Q: The target is a protein known as Regulatory protein.

Target sequence: MSTRTFRITVRGVFDGLGAEQRAELLARAAEHDILRAAFTPEGHLSYDVAARPAFTFRFVDSGEEEEDILEASERAEEAAKAWLTERGYGYKNLRSQAEDLSQAPLGKRQRRAAARKTA

Starting minibinder: DEVFRLFEEDMRWYVGDAEDEEELEEVLREMKKIEKEMAGDPEFVRKIRKLVVEVRAQFEEVMRRRRQ

Computed backbone of the complex, before any changes:
């Protein structure tokens, strides 16, 4: 059985933050700079609340079957919610997107263009 | 490289969430800030500048459709 690698992105918007909560996020903003973004098993959090209240969590996970991506997405969403809930941060518009790296070949158009250039 | 891809994904998401020109300008200011931080990496700067043009065009097309 081949191991499949999944990348899950969970995005949303901070909502209803108090002054102390906003100050906490601002104080740690350097740790969450987008230039430091990565996919990690524990979930890497990126934000710039000084500019916008948006956040992005990035997870790497794995499975054996194509369908396992659904459970990986659920785990990622739950982990993101847990991180926020543990800190009392409100949020809205939480959405996830997932990619199976085993199923991300070059697009059909890109393959045709490459073949034509070689010819 | 990987960092630019993740940056691009976030910026496109923010632009897609923008409802008016002011919100677009907030995103563009963030992109300009990152461009300055990456001034020592000319390739990254080139990619950011290209992305700025692309997201402005996307936003303008969306706004044009709304007026129809």
């Amino acid at each position: 059985m081949s191991t499949r690698t999944f990348r899950i992105t969970v995005r949303g918007v901070f909502d209803g933050l108090g002054a102390e909560q906003r100050a906490e996020l601002l104080a740690r903003a350097a740790e969450h700079d987008i230039l430091r973004a990565a996919f990690t098993p524990e979930g890497h959090l990126s934000y710039d609340v000084a500019a916008r209240p948006a956040f992005t969590f990035r997870f790497v996970d794995s499975g054996e079957e194509e369908e396992d991506i659904l459970e990986a997405s659920e785990r990622a969403e739950e982990a993101a919610k847990a991180w926020l809930t543990e800190r009392g941060y409100g949020y809205k518009n939480l959405r996830s997107q997932a990619e199976d790296l085993s199923q991300a070949p070059l697009g059909k158009r890109q393959r045709r263009a490459a073949a034509r250039k070689t010819a | 490289d990987e960092v630019f891809r993740l940056f691009e994904e976030d910026m496109r998401w923010y632009v897609g969430d923008a409802e008016d020109e002011e919100e677009l300008e907030e995103v563009l200011r963030e992109m300009k800030k990152i461009e300055k931080e990456m001034a020592g990496d000319p390739e990254f700067v080139r990619k950011i500048r290209k992305l700025v043009v692309e997201v402005r065009a996307q936003f303008e097309e969306v706004m044009r459709r709304r007026r129809q």

A: Every structure and binding outcome discussed here is a computational prediction rather than a measurement.

Q: The first trial makes L6T/D17H in the binder's first helix. How does it fare?

A: It is inferior to the start by the score. Leu6 becomes smaller and more polar, and Asp17 loses its negative charge. Neither design is placed reliably on the target, so no contacts can explain the difference. The start remains the working design.

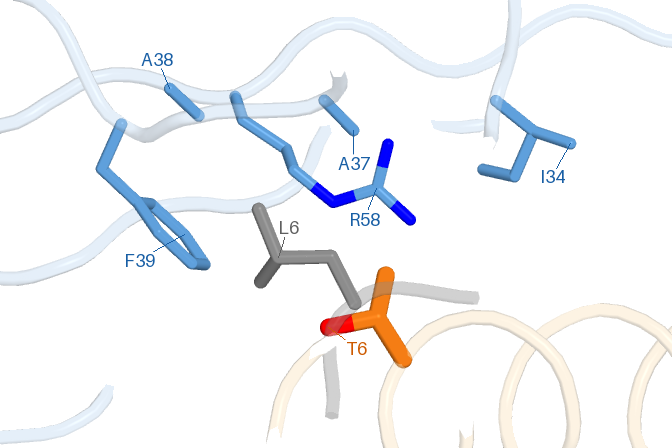
L6T near target Ile34, Ala37, Phe39 and Arg58, with the old side chain gray, the new one orange and target residues blue. These views use one predicted model apiece and draw its polar contacts as dashes; the text goes by what most predictions agree on, which may be fewer bonds.

Q: What about E23I, in the second helix?

A: That too is inferior by the score. An acid gives way to a branched hydrophobic side chain, but where the binder sits is uncertain with either.

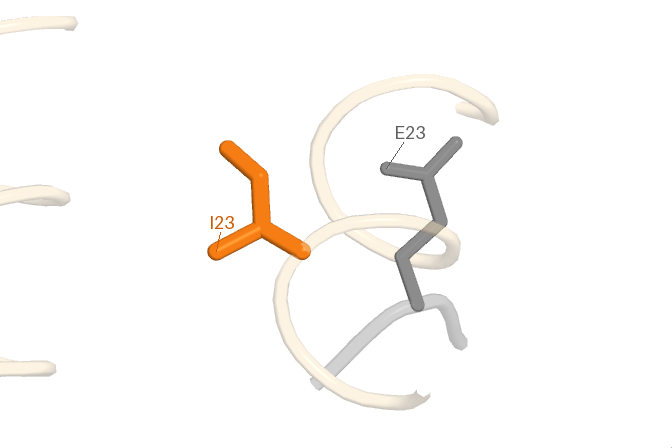
E23I, with the old binder laid onto the new pose and no target residue near enough to draw.

Q: And V3W/D10R/E30R together?

A: By the score, the trio is inferior. It adds a bulky ring and turns two acids into arginines without settling the binder on the target, so the cause is unclear.

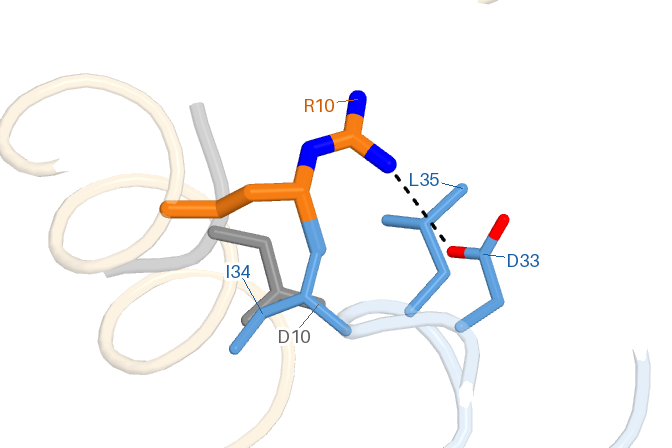
D10R near target Asp33, Ile34 and Leu35, with the old binder laid onto the new pose.

Q: What does W13Y do in the first helix?

A: It is superior by the score and becomes the working design. The binder now has a well-defined position, its Tyr13 resting against target Arg11 and hydrogen bonding to target Arg95. Tyrosine plausibly suits this pair of arginines, offering a flat ring to one and a hydroxyl to the other.

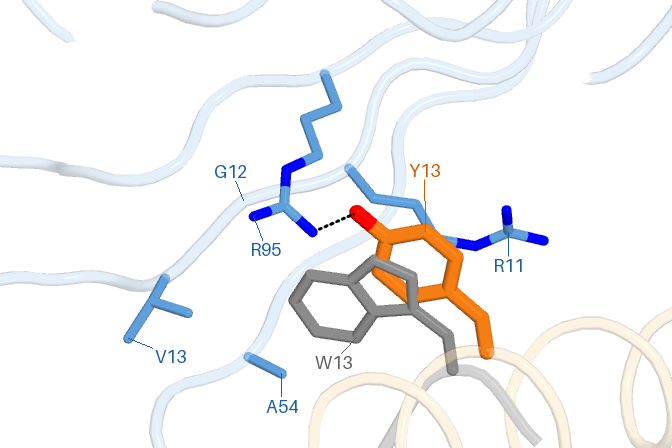
W13Y among target Arg11, Gly12, Ala54 and Arg95.

Q: Building on that, how does L6Y/D10K do?

A: It is far inferior by the score, and the placement becomes unreliable. Binder Leu6 lies against target Ala37, Phe39 and Arg58, while binder Asp10 forms salt bridges with target Arg11 and Arg58 and a hydrogen bond with target Thr56. Lysine probably repels those arginines, and tyrosine may crowd the leucine's site, but the trial cannot separate the two effects.

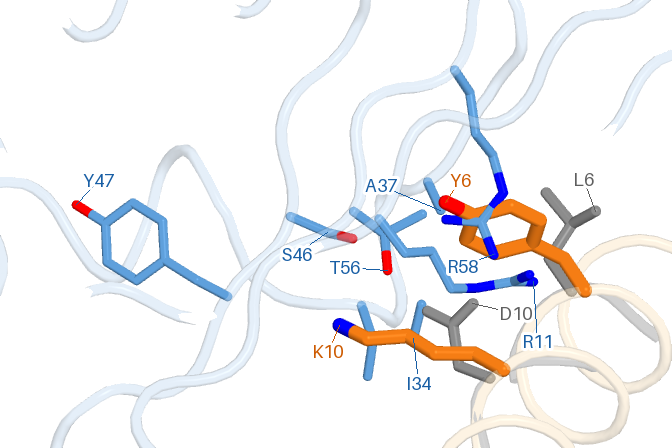
L6Y/D10K laid onto the earlier pose, near target Arg11, Ala37, Thr56 and Arg58.

Q: What comes of D17F/E37K/M38F?

A: A far inferior design by the score, with no dependable pose. It removes the salt bridge from binder Asp17 to target Arg95 and puts a rigid ring where flexible binder Met38 meets target Leu35. Lysine at binder position 37 might be expected to suit nearby target Asp33, but any benefit is hidden in the combination.

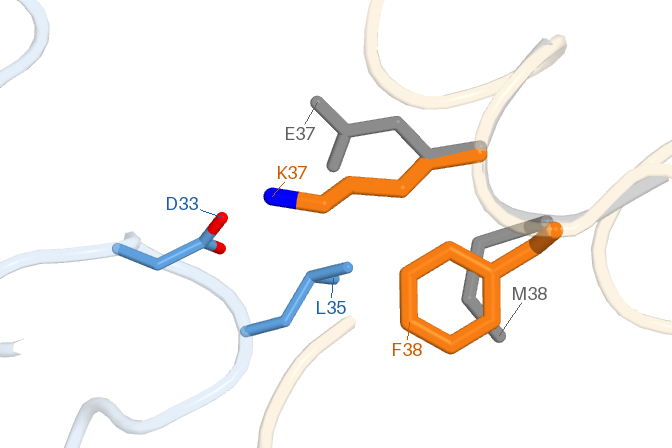
E37K/M38F laid onto the earlier pose, beside target Asp33 and Leu35.

Q: How about E37W alone, in the second helix?

A: By the score it is far inferior. Binder Glu37 sits near the like charge of target Asp33, yet with tryptophan there the binder loses its defined position. Removing a repulsion is evidently not enough, and the large ring may fit poorly.

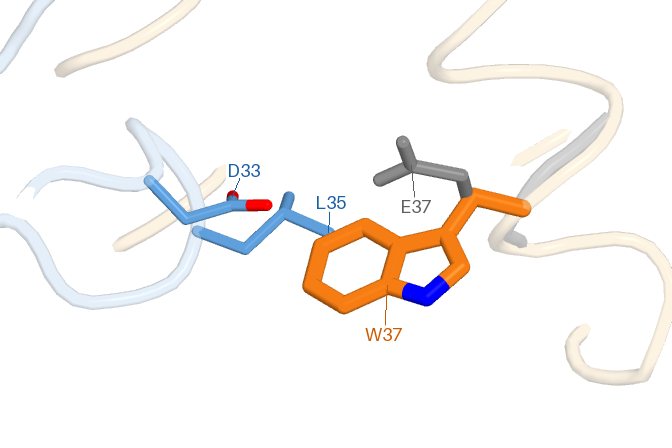
E37W laid onto the earlier pose, beside target Asp33 and Leu35.

Q: What happens with Y13F?

A: Phenylalanine is inferior by the score. Its ring still lies against target Arg11, but without the hydroxyl it cannot hydrogen bond to target Arg95. That loss is the likely cost, and the binder keeps Tyr13.

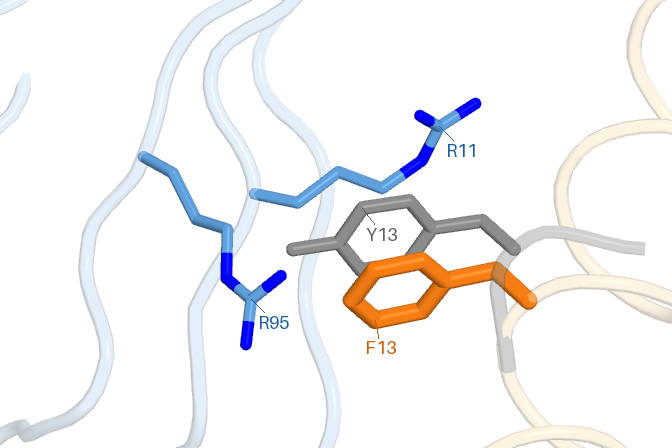
Y13F beside target Arg11 and Arg95.

Q: And the trial with L6E/E9W/F44A?

A: This one is far inferior by the score and cannot be placed with confidence. It puts a charge in binder Leu6's largely nonpolar site, enlarges binder Glu9, which only grazes target Arg11, and removes the ring of binder Phe44, which reaches target Leu35 from the third helix. Lost hydrophobic packing is a reasonable suspect, though no single edit can be blamed.

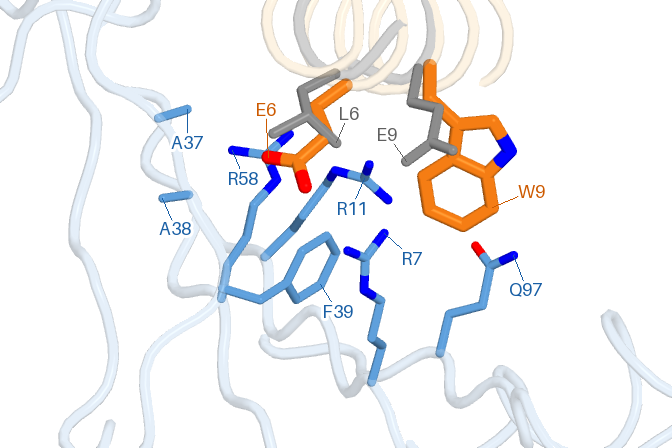
L6E/E9W laid onto the earlier pose, near target Arg7, Arg11, Ala37, Phe39 and Arg58.

Q: How does E9W/E30Q/E37Y compare?

A: It is also far inferior by the score. Binder Glu30 and Glu37 lie near target Asp48 and Asp33 respectively, so neutralizing them looks helpful, yet the pose becomes uncertain. The contacts do not explain this, although the new rings may be hard to accommodate.

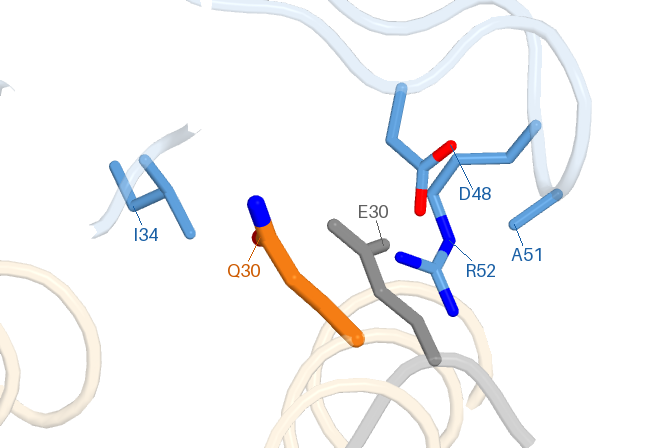
E30Q near target Ile34, Asp48, Ala51 and Arg52.

Q: What if the acid is simply shortened, with E30D?

A: The result is inferior by the score. Binder Asp30 makes a salt bridge with target Arg52 but, like the glutamate, stays close to the negative charge of target Asp48. These contacts give no clear reason for the decline. The working design still carries only W13Y.

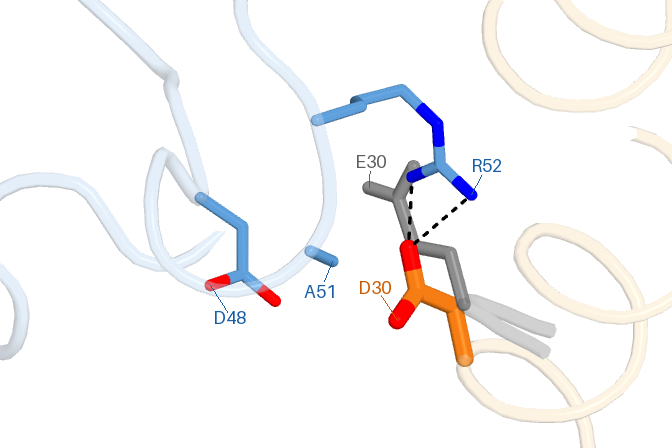
E30D beside target Asp48, Ala51 and Arg52.

Q: Back in the first helix, what about L6V?

A: Valine is inferior to leucine by the score. It still touches target Arg58, but loses the backbone hydrogen bond to that residue and the packing against target Ala37 and Phe39. The site seems to need leucine's reach as well as its nonpolar character.

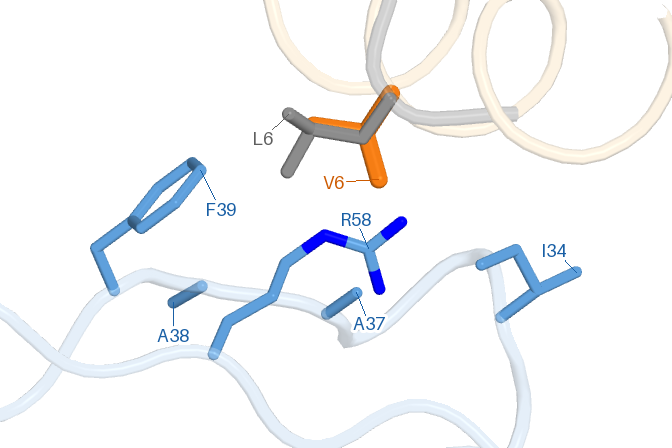
L6V near target Ala37, Phe39 and Arg58.

Q: And Y14F?

A: It is far superior by the score and joins the working design. Binder Tyr14 contacts target Arg52 and Ala54 and hydrogen bonds to target Thr56. Phe14 gives up that bond, keeps the other two contacts and gains one with target Arg11. Perhaps the ring settles better without a hydroxyl to accommodate. The same chemical change thus has opposite effects at neighboring binder positions 13 and 14.

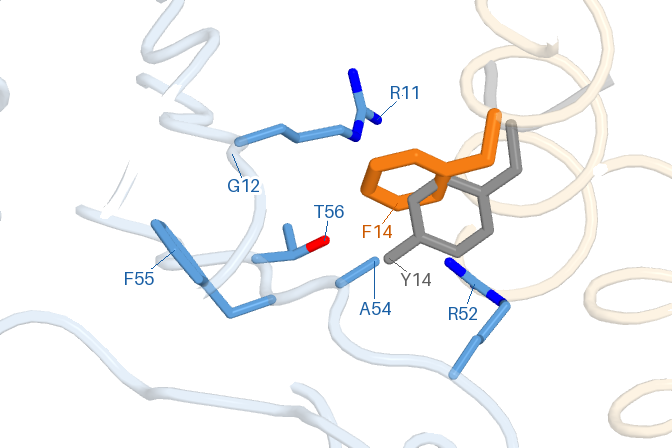
Y14F among target Arg11, Arg52, Ala54 and Thr56.

Q: What does E30F/E37R do in the second helix?

A: The pair is superior by the score, and both edits are carried forward. Going into this trial, binder Glu30 has a salt bridge with target Arg52 but remains near target Asp48; Phe30 instead nestles against target Ile34, Asp48 and Ala51. Binder Arg37 turns a like-charge pairing with target Asp33 into a salt bridge and also leans on target Leu35. Replacing repulsions with favorable contacts probably helps, though each edit's share is unknown.

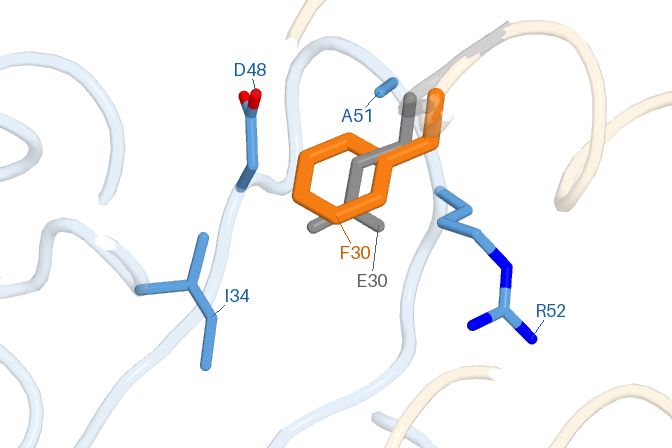
E30F near target Ile34, Asp48, Ala51 and Arg52.

Q: How does E9Y/K33H turn out?

A: Inferior by the score. Binder position 9 only brushes target Arg11, whether glutamate or tyrosine. Binder Lys33 has a salt bridge with target Asp48, which His33 exchanges for a hydrogen bond, adding contact with target Ala51. Since histidine is mostly uncharged, the lost charge pairing may be the cost, but that edit is not tested alone.

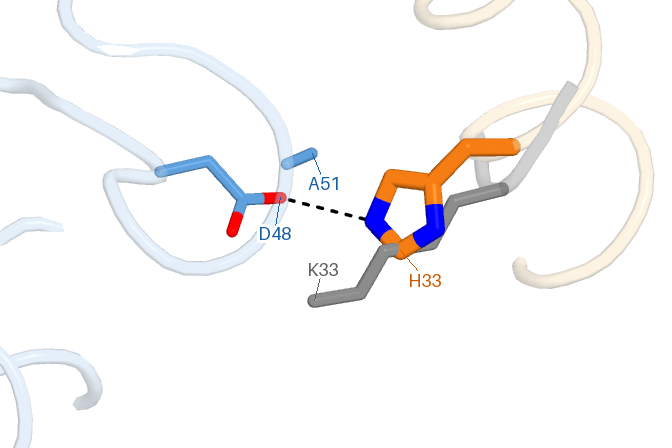
K33H beside target Asp48 and Ala51.

Q: What about restoring tryptophan with Y13W?

A: By the score, the reversal is inferior. Binder Trp13 still meets target Arg11 but lacks the hydrogen bond to target Arg95, and binder Phe14 loses its own contact with Arg11. The larger ring may disturb its neighbor, and Tyr13 stays.

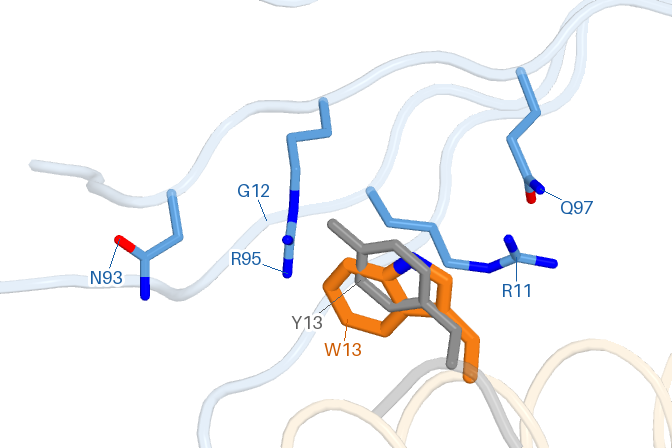
Y13W near target Arg11, Asn93, Arg95 and Gln97.

Q: And V3I/D17E/V55L?

A: This combination is superior by the score and becomes the working design. Binder Ile3 touches target Leu35 just as valine does, and binder Glu17 preserves the salt bridge to target Arg95. Position 55, in the binder's third helix, has no consistent target contact either way. Meanwhile, binder Tyr13 loses its hydrogen bond to target Arg95, and binder Phe14 its contact with target Arg52. The contacts do not account for the gain.

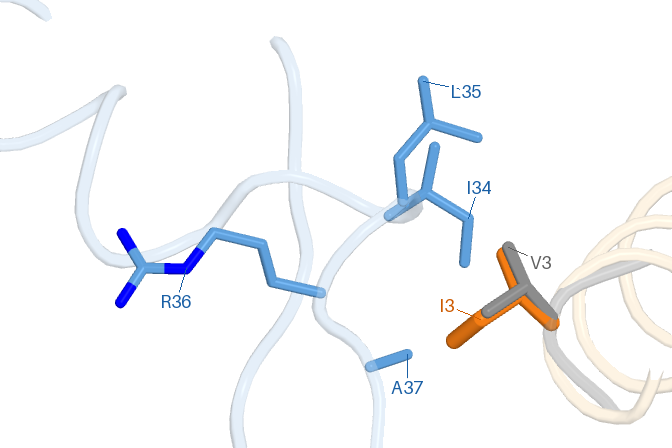
V3I near target Ile34, Leu35, Arg36 and Ala37.

Q: Which design is best overall?

A: That one, carrying V3I/W13Y/Y14F/D17E/E30F/E37R/V55L. It is far superior to the start by the score, and its interface is predicted with confidence.

Its sequence is: DEIFRLFEEDMRYFVGEAEDEEELEEVLRFMKKIEKRMAGDPEFVRKIRKLVVELRAQFEEVMRRRRQ

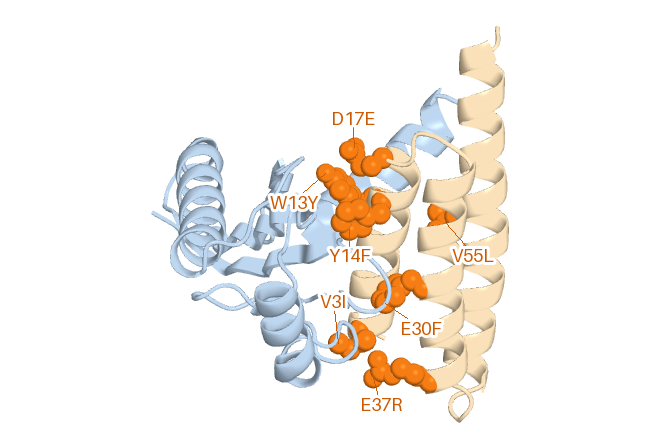
The whole final complex, with the target pale blue, the binder pale orange and side chains that differ from the start as orange spheres.

Q: So what does this target want from a binder?

A: Along the binder's first helix, the predictions favor acids and rings facing the target's arginine-rich strands. Binder Asp10 pairs with target Arg11 and Arg58, binder Glu17 with target Arg95, and binder Glu2 with target Arg7. Leucine at binder position 6 reaches target Ala37 and Phe39, and phenylalanine at 14 lies against target Arg11 and Ala54. At 13, tyrosine is preferred to phenylalanine or tryptophan, although its hydrogen bond is absent from the best design.

Facing the target's loops, the predictions favor hydrophobic and positive side chains. Binder Ile3, Ile34 and Met38 gather around target Leu35, while binder Phe7 and Phe30 cover target Ile34. Binder Lys33 and Arg37 pair with target Asp48 and Asp33 respectively. Several of these roles rest on modelled contacts or combined edits alone.

The predictions disfavor shortening binder Leu6, putting tryptophan at 13 or 37, restoring the hydroxyl at 14 and using aspartate at 30. Less certainly, since the edits come in groups, they also argue against a positive charge at 10 and against giving up the salt bridges at 17 and 33.